Researcher: The surface in question, on seminal plasma protein pB1, is made mostly of strands and loops that mix aromatic and charged side chains. The binder is a nanobody, and both chains are numbered sequentially, without an antibody scheme.

The target sequence is: DQHLPGRFLTPAITSDDKCVFPFIYKGNLYFDCTLHDSTYYWCSVTTYYMKRWRYCRSTDYARCALPFIFRGKEYDSCIKEGSVFSKYWCPVTPNYDQDRAWRYC

The starting nanobody is: QVQLQESGGGLVQPGGSLRLSCAASGYTLSTYDMNWVRQAPGEGREWVSGIDGREGDTYYADSVKGRFTIARDNVKNTLYLLMDSLKSDDTAVYYCARLGEGGPFHGEFDYWGQGTQVTVSS

The predicted pose of the binder on its target:
Amino acid sequence: DQHLPGRFLTPAITSDDKCVFPFIYKGNLYFDCTLHDSTYYWCSVTTYYMKRWRYCRSTDYARCALPFIFRGKEYDSCIKEGSVFSKYWCPVTPNYDQDRAWRYC
Amino acid sequence: QVQLQESGGGLVQPGGSLRLSCAASGYTLSTYDMNWVRQAPGEGREWVSGIDGREGDTYYADSVKGRFTIARDNVKNTLYLLMDSLKSDDTAVYYCARLGEGGPFHGEFDYWGQGTQVTVSS
């Protein structure tokens, strides 16, 4: 069981509930599905991780936070600026400079 | 601990082919955007090709489109660059690089291999 903290505790329960972002796991904030302690992307279904979680499907990942500010300019849609692949991207929080959370569009 | 280890470089004549490999350890390769970046003598680093982790879509610099192919083998946890129709301009040290989680920018590569030399000359 790849998500359990310690193997001697009650096993974590995979849930049908929605992901909660941000969530707190082992003292860290997560603004999107994560691979921490897992082979596959997962999320907590509670703000503080309480052994309730789900693997992420395409619809579970964080959504763009629009509008957003990036390098002092406001945008109301996904942008390509700076992108290595020349792919559109967006922050998933209102303050990318603070949270550094983002996704491709 | 994340490590990237390139191999497969060498001396080749113009028009020749090479396959570069990048063995990844300490993480699952298909979970991060992976890239090939090259540096010719006396020049800055030039992005060559990338493969996104989530969807596996491939991307190429204009200078290599149609000649190079990026691929990955998730069983072997290895990234490849198949280089065909090599030209003298392709002479460089080739690095594999992982795009970190901080942003989709060139400055966000968090792990690099040590590089493998490709030399294209008659």
């Amino acid at each position: 069981d790849q998500h359990l903290p310690g193997r001697f505790l009650t096993p974590a329960i995979t849930s049908d509930d929605k992901c909660v972002f941000p969530f707190i796991y082992k003292g860290n904030l997560y603004f999107d599905c994560t691979l921490h302690d897992s082979t596959y992307y997962w999320c907590s279904v509670t703000t503080y991780y309480m052994k309730r979680w789900r693997y992420c499907r395409s619809t579970d990942y964080a959504r763009c936070a629009l509008p957003f500010i990036f390098r002092g300019k406001e945008y109301d849609s996904c942008i390509k600026e700076g992108s290595v692949f020349s792919k559109y991207w967006c922050p998933v929080t209102p303050n990318y400079d603070q949270d550094r959370a983002w996704r491709y569009c | 601990q994340v490590q990237l280890q390139e191999s497969g470089g060498g001396l080749v004549q113009p028009g020749g082919s090479l396959r570069l490999s990048c063995a990844a350890s300490g993480y699952t390769l298909s979970t991060y955007d992976m890239n090939w970046v090259r540096q010719a003598p006396g020049e800055g680093r030039e992005w060559v090709s990338g493969i996104d982790g989530r969807e596996g879509d491939t991307y190429y610099a204009d200078s290599v489109k149609g000649r190079f192919t990026i691929a990955r083998d998730n069983v072997k946890n290895t990234l490849y660059l198949l280089m065909d129709s090599l030209k003298s301009d392709d002479t460089a040290v080739y690095y594999c690089a992982r795009l970190g989680e901080g942003g989709p920018f060139h400055g966000e590569f968090d792990y690099w291999g040590q590089g493998t030399q490709v030399t294209v000359s008659s």

Modeller: Every structure and binding outcome here is computed rather than measured. The starting nanobody has no reliable pose, so its contacts are unknown.

Researcher: The first trial puts T31N in CDR1, with E101L and P104L in CDR3. Does that give the target a stronger partner?

Modeller: No, a weaker one is predicted, and the start remains the running best. The variant has no reliable pose either, so contacts cannot explain the result.

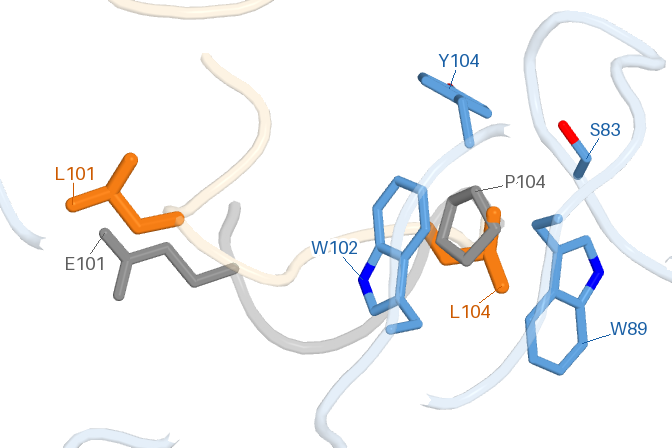
P104L and E101L with target Ser83, Trp89, Trp102 and Tyr104; in close-ups, old side chains are gray, new ones orange and target residues blue. Throughout, dashed lines are the polar contacts of just the one model drawn; a bond that most other predictions lack is treated as absent in the text.

Researcher: I need a binder at least as good as the start. Does changing its CDR3 with P104L, F105L and G107E clear that bar?

Modeller: Yes, it is predicted to surpass it, and becomes the running best. Binder Leu104 nestles against target Ser83, Trp89, Tyr96 and Trp102, and its backbone hydrogen-bonds to that of target Val84. Binder Leu105 meets target Phe70, Gly82 and Tyr96, while binder Glu107 forms a salt bridge with target Arg71. Leucines plausibly suit this aromatic patch, with the acid complementing a nearby positive charge, but no mutation can be credited alone.

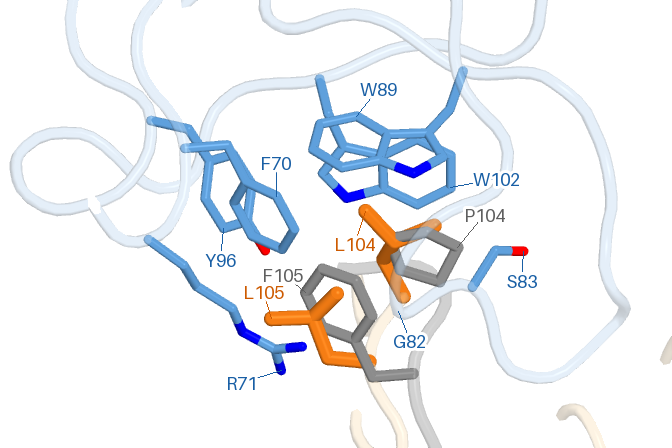
P104L and F105L with target Phe70, Arg71, Trp89, Tyr96 and Trp102.

Researcher: Would Y59M, L104W and E108D be considered affinity-maturing?

Modeller: Binder Tyr59, in CDR2, lies against target Phe85 and Lys87, hydrogen-bonding to the lysine. Binder Leu104 occupies the aromatic patch, and Glu108 pairs with target Arg100. The mutations sharply erode predicted affinity, and no dependable pose remains. Tryptophan may be too large for the patch, and methionine lacks tyrosine's hydroxyl.

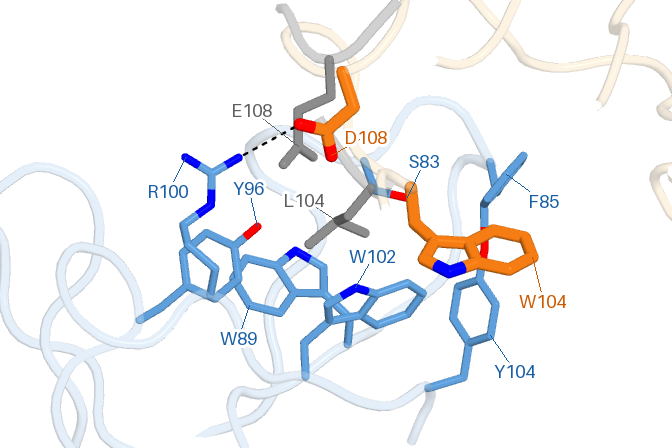
L104W and E108D with target Trp89, Tyr96, Arg100 and Trp102.

Researcher: What happens to binding when CDR3 carries E101P, H106F and E107G?

Modeller: Binder Glu101 has no consistent partner, His106 touches target Val84 and bonds backbone to backbone with target Gly82, and Glu107 pairs with target Arg71. Binding is predicted to deteriorate. The new pose is uncertain, but losing the salt bridge or constraining the loop with proline could contribute.

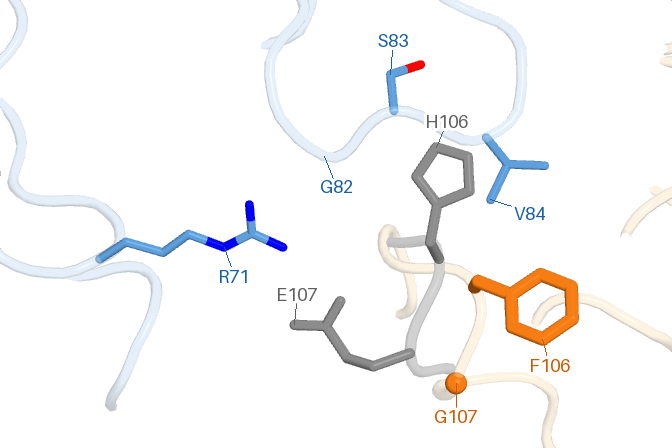
H106F and E107G with target Arg71, Gly82, Ser83 and Val84.

Researcher: Is binding better after R54F, Y59H and H106M, or not?

Modeller: Binder Arg54, in CDR2, rests on target Leu35, Tyr59 on target Phe85 and Lys87, and His106 on target Val84. Predicted binding is about unchanged, so the running best stays. Binder Phe54 finds no lasting partner, His59 keeps target Phe85, and Met106 only grazes target Val84. Binder Asp52 gains packing on target Phe85 and a salt bridge to target Lys87, perhaps offsetting the losses.

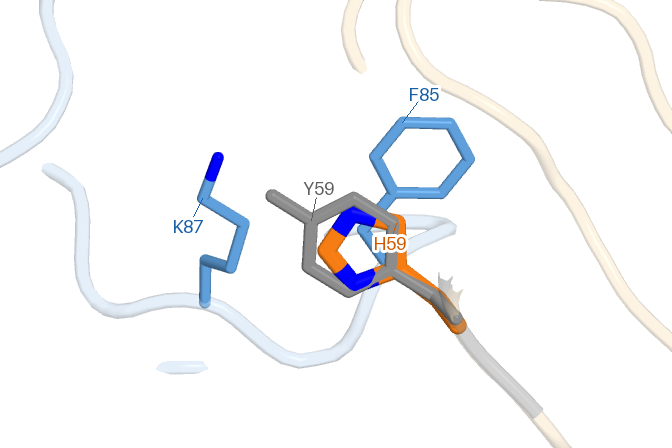
Y59H with target Phe85 and Lys87.

Researcher: E55R in CDR2 and E101L in CDR3 replace glutamates that have no steady hold on the target. Might this variant bind more poorly?

Modeller: No, it is expected to bind slightly better, and both mutations are carried forward. Neither new side chain makes a consistent contact in this model, so contacts do not explain the small gain.

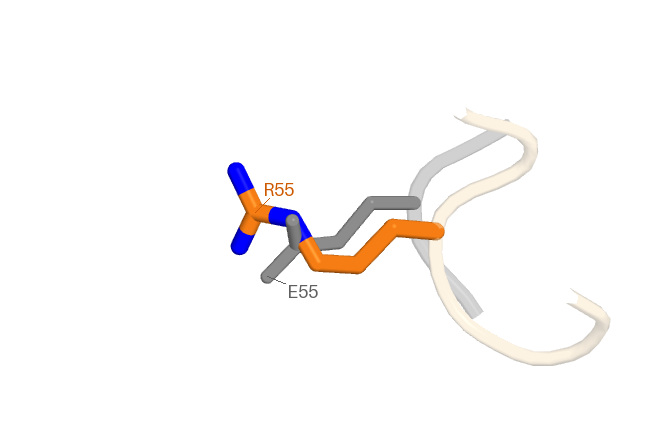
E55R, with no target residue near enough to draw.

Researcher: Do G50V, R54M and Y59D, all in CDR2, give the target a stronger partner?

Modeller: Binder Gly50 brushes target Phe85, Arg54 now only skims target Leu35 and Tyr41, and Tyr59 holds target Phe85 and Lys87. The prediction is a far weaker partner, with no settled pose. Valine may crowd target Phe85, and aspartate cannot supply the broad face of a tyrosine ring.

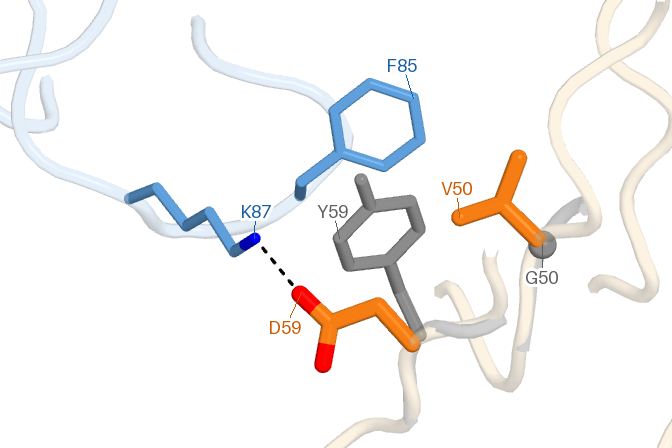
Y59D and G50V with target Phe85 and Lys87, the old binder overlaid on the new pose.

Researcher: Is a variant with L105F and E107G at least as good as the running best?

Modeller: Binder Leu105 sits against target Phe70, Gly82 and Tyr96, and Glu107 bridges to target Arg71. Restoring the starting residues falls far short in the prediction and leaves the pose uncertain. That suggests the leucine's shape, the glutamate's charge or both help seat CDR3.

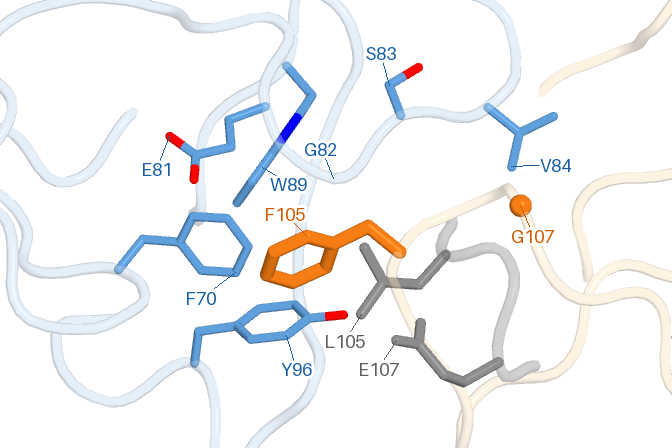
L105F and E107G with target Phe70, Gly82, Trp89 and Tyr96.

Researcher: Would G50M, I51V and F109M mature affinity?

Modeller: Binder Gly50 and Ile51 lightly touch target Phe85, while Phe109, in CDR3, leans on target Val84. Predicted affinity erodes severely, and the binder cannot be placed reliably. Position 50 may lack room for a side chain, though losing the ring at 109 could also matter.

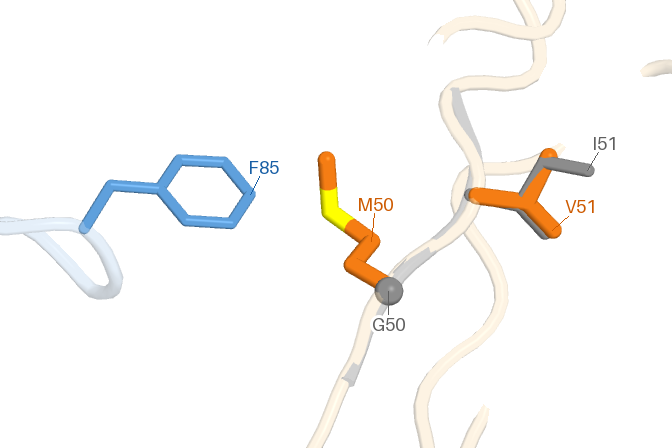
G50M and I51V with target Phe85, the old binder overlaid on the new pose.

Researcher: What happens when the binder carries R55E together with L105F and E107G?

Modeller: Binder Arg55 has no regular partner, Leu105 lies on the aromatic patch, and Glu107 pairs with target Arg71. Modelled binding deteriorates. Binder Phe105 keeps the leucine's partners and adds target Trp89, while Leu104 trades target Tyr96 for target Tyr104. The bridge to target Arg71 disappears, although binder Asp52 gains one to target Lys87. These new contacts apparently fail to repay what is lost.

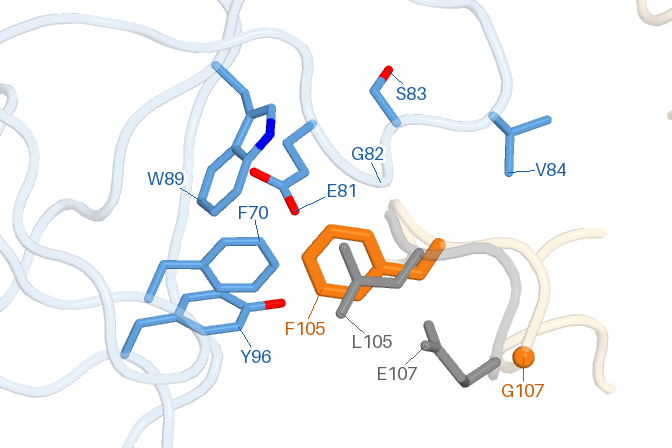
L105F and E107G with target Phe70, Gly82, Trp89 and Tyr96.

Researcher: Is binding better after T31D, R54A and E108D?

Modeller: Binder Thr31 has no stable contact, Arg54 skims target Leu35 and Tyr41, and Glu108 pairs with target Arg100. Predicted binding is better, making this the running best. Binder Asp31 lies against target Lys26 and makes a backbone hydrogen bond to target Asn28. Binder Ala54 touches target His36, to which both it and Gly53 make backbone hydrogen bonds, and Asp108 keeps the salt bridge. Binder Tyr32 also meets target Gly27, and Asp52 meets target Phe85. A small residue at 54 may let CDR2 approach more closely, and an acid may suit the lysine's surroundings, but their effects are not separated.

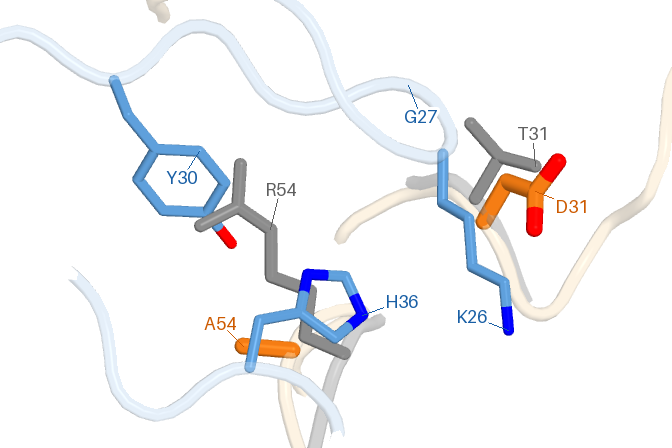
R54A and T31D with target Lys26, Gly27, Tyr30 and His36, the old binder overlaid on the new pose.

Researcher: Might G53A, A54R and R55E make it bind more poorly?

Modeller: Binder Gly53 and Ala54 hold target His36, and Arg55 now rests on target Leu35. Yes, poorer binding is expected. Binder Arg54 reaches target Tyr30 and the backbone of target Leu29, but Ala53 only grazes target Asn28 and Glu55 has no steady partner. The larger side chains may push the loop away from target His36.

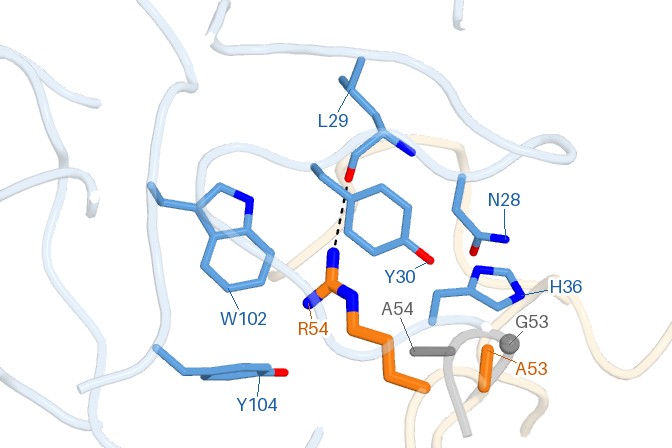
A54R and G53A with target Asn28, Leu29, Tyr30 and His36.

Researcher: Do G50W and L101S give the target a stronger partner?

Modeller: Binder Gly50 brushes target Phe85, and Leu101 now lies across target Ile24, Gly27, Asn28 and Leu29. A far weaker partner is predicted, without a trustworthy pose. Tryptophan may overfill position 50, while small, polar serine would give up the leucine's hydrophobic packing.

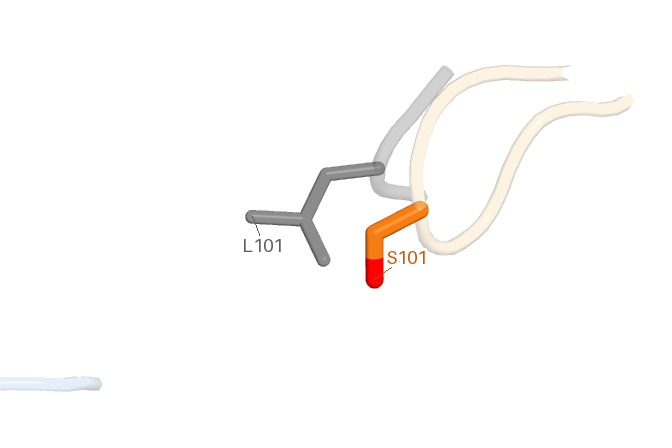
L101S, the old binder overlaid on the new pose, with no target residue near enough to draw.

Researcher: Does a variant with D31W, Y32Q and L104I at least equal the running best?

Modeller: Binder Asp31 contacts target Lys26 and Asn28, Tyr32 covers target Gly27, and Leu104 fills the aromatic patch. The variant roughly matches it in predicted binding, but is not carried forward. Binder Trp31 keeps the same partners, Gln32 hydrogen-bonds to the backbone of target Gly27, and Ile104 trades target Tyr96 for target Tyr104. CDR3 gains contacts while CDR2 loses hydrogen bonds to target His36 and Lys87, so the effects may cancel. An acid at 31 appears dispensable here.

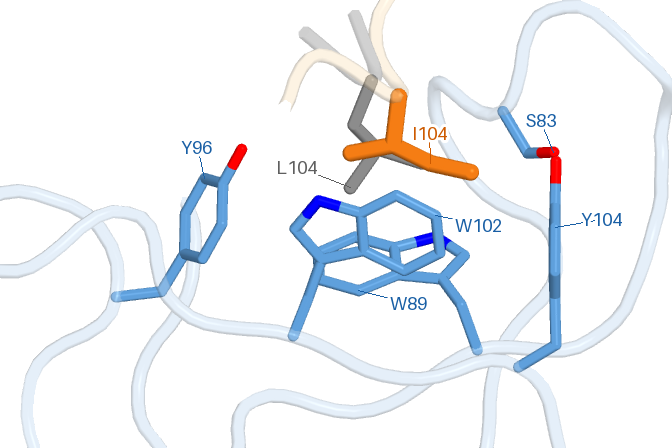
L104I with target Ser83, Trp89, Tyr96, Trp102 and Tyr104.

Researcher: Would D31L, L105P and D108F count as affinity-maturing?

Modeller: Binder Asp31 sits on target Lys26, Leu105 on target Phe70, Gly82 and Tyr96, and Asp108 pairs with target Arg100. Computed affinity drops steeply, and no clear pose emerges. Proline may distort CDR3, and phenylalanine cannot form the salt bridge.

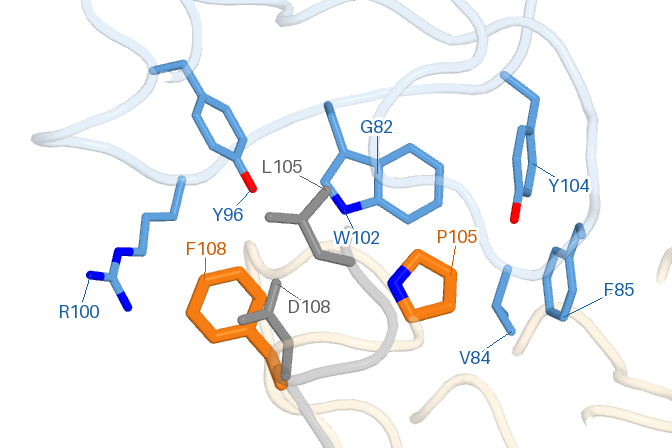
L105P and D108F with target Gly82, Tyr96 and Arg100, the old binder overlaid on the new pose.

Researcher: What happens to binding with D31T, L105F and E107G?

Modeller: Binder Asp31 engages target Lys26 and Asn28, Leu105 the aromatic patch, and Glu107 target Arg71. Binding is predicted to deteriorate greatly. Binder Phe105 still reaches the patch, but Thr31 and Gly107 make no lasting contact, and Tyr32, Asp52 and Gly53 lose theirs. The binder seems to loosen across all its CDRs.

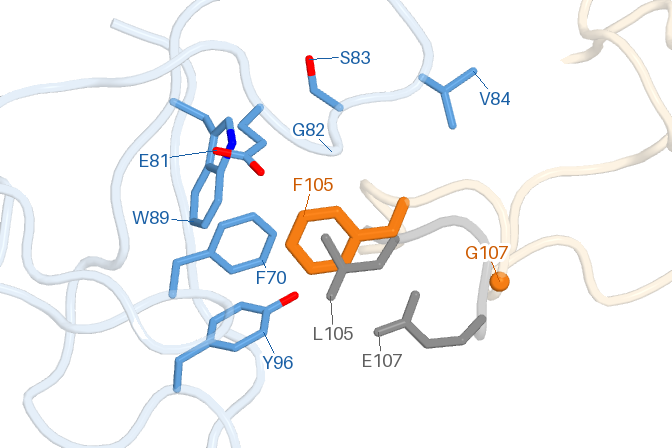
L105F and E107G with target Phe70, Gly82, Trp89 and Tyr96.

Researcher: Is binding better after D33S, G102P and D108F, or not?

Modeller: Binder Asp33, in CDR1, touches target Phe85, the backbone of Gly102 hydrogen-bonds to target Trp102, and Asp108 pairs with target Arg100. Predicted binding is far worse, with the pose unresolved. Proline may forbid the backbone shape that glycine allows, and the charge at 108 is again removed.

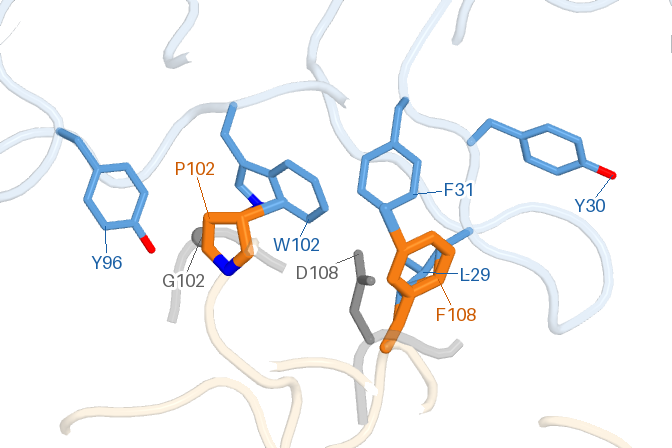
D108F and G102P with target Leu29, Tyr96 and Trp102, the old binder overlaid on the new pose.

Researcher: Might the D31Q, D52L and A54R variant bind more poorly?

Modeller: Binder Asp31 contacts target Lys26 and Asn28, Asp52 target Phe85, and Ala54 target His36. Yes, poorer binding is expected. Binder Gln31 disengages, Leu52 keeps target Phe85, and Arg54 turns to target Leu35 and Tyr41. Hydrogen bonds to target His36 and Lys87 are lost, again suggesting that arginine at 54 shifts CDR2.

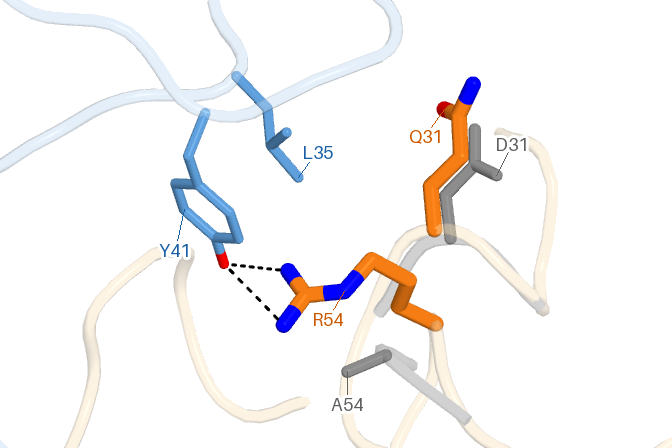
A54R and D31Q with target Leu35 and Tyr41, the old binder overlaid on the new pose.

Researcher: Which design is best overall?

Modeller: The one carrying T31D, R54A, E55R, E101L, P104L, F105L, G107E and E108D. It is predicted to bind far better than the start, with moderate confidence in its interface.

Its sequence is: QVQLQESGGGLVQPGGSLRLSCAASGYTLSDYDMNWVRQAPGEGREWVSGIDGARGDTYYADSVKGRFTIARDNVKNTLYLLMDSLKSDDTAVYYCARLGLGGLLHEDFDYWGQGTQVTVSS

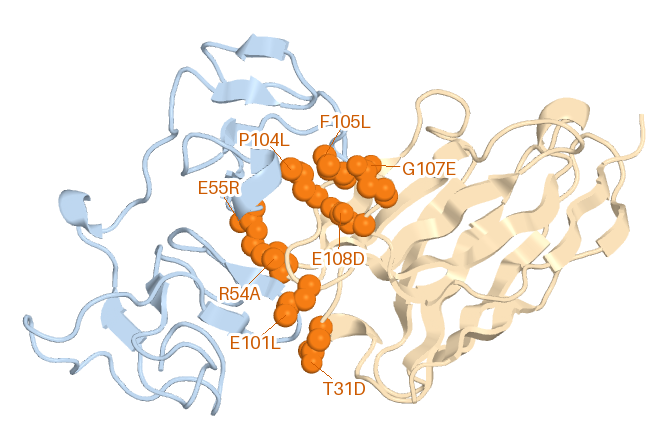
The whole final complex, with the target pale blue, the binder pale orange and side chains that differ from the start as orange spheres.

Researcher: What does this target want from a binder?

Modeller: The predictions favor a CDR3 that combines branched hydrophobic residues with acids. That means leucine, or possibly isoleucine, at 104 and leucine at 105 against target Phe70, Trp89, Tyr96 and Trp102. It also means glutamate at 107 for target Arg71, and either acid at 108 for target Arg100.

Beside that patch, they favor rings around target Val84 and Phe85, supplied by binder Tyr59, His106, Phe109 and framework Trp47. Small binder residues at 53 and 54 appear to let the backbone reach target His36, while binder Asp31, Tyr32 and Leu101 cover the target's stretch from Ile24 to Leu29.

They disfavor variants that enlarge binder Gly50, put tryptophan at 104, introduce proline at 101, 102 or 105, or remove the acid at 107 or 108. Each of those mutations comes with others, so its individual cost remains an inference.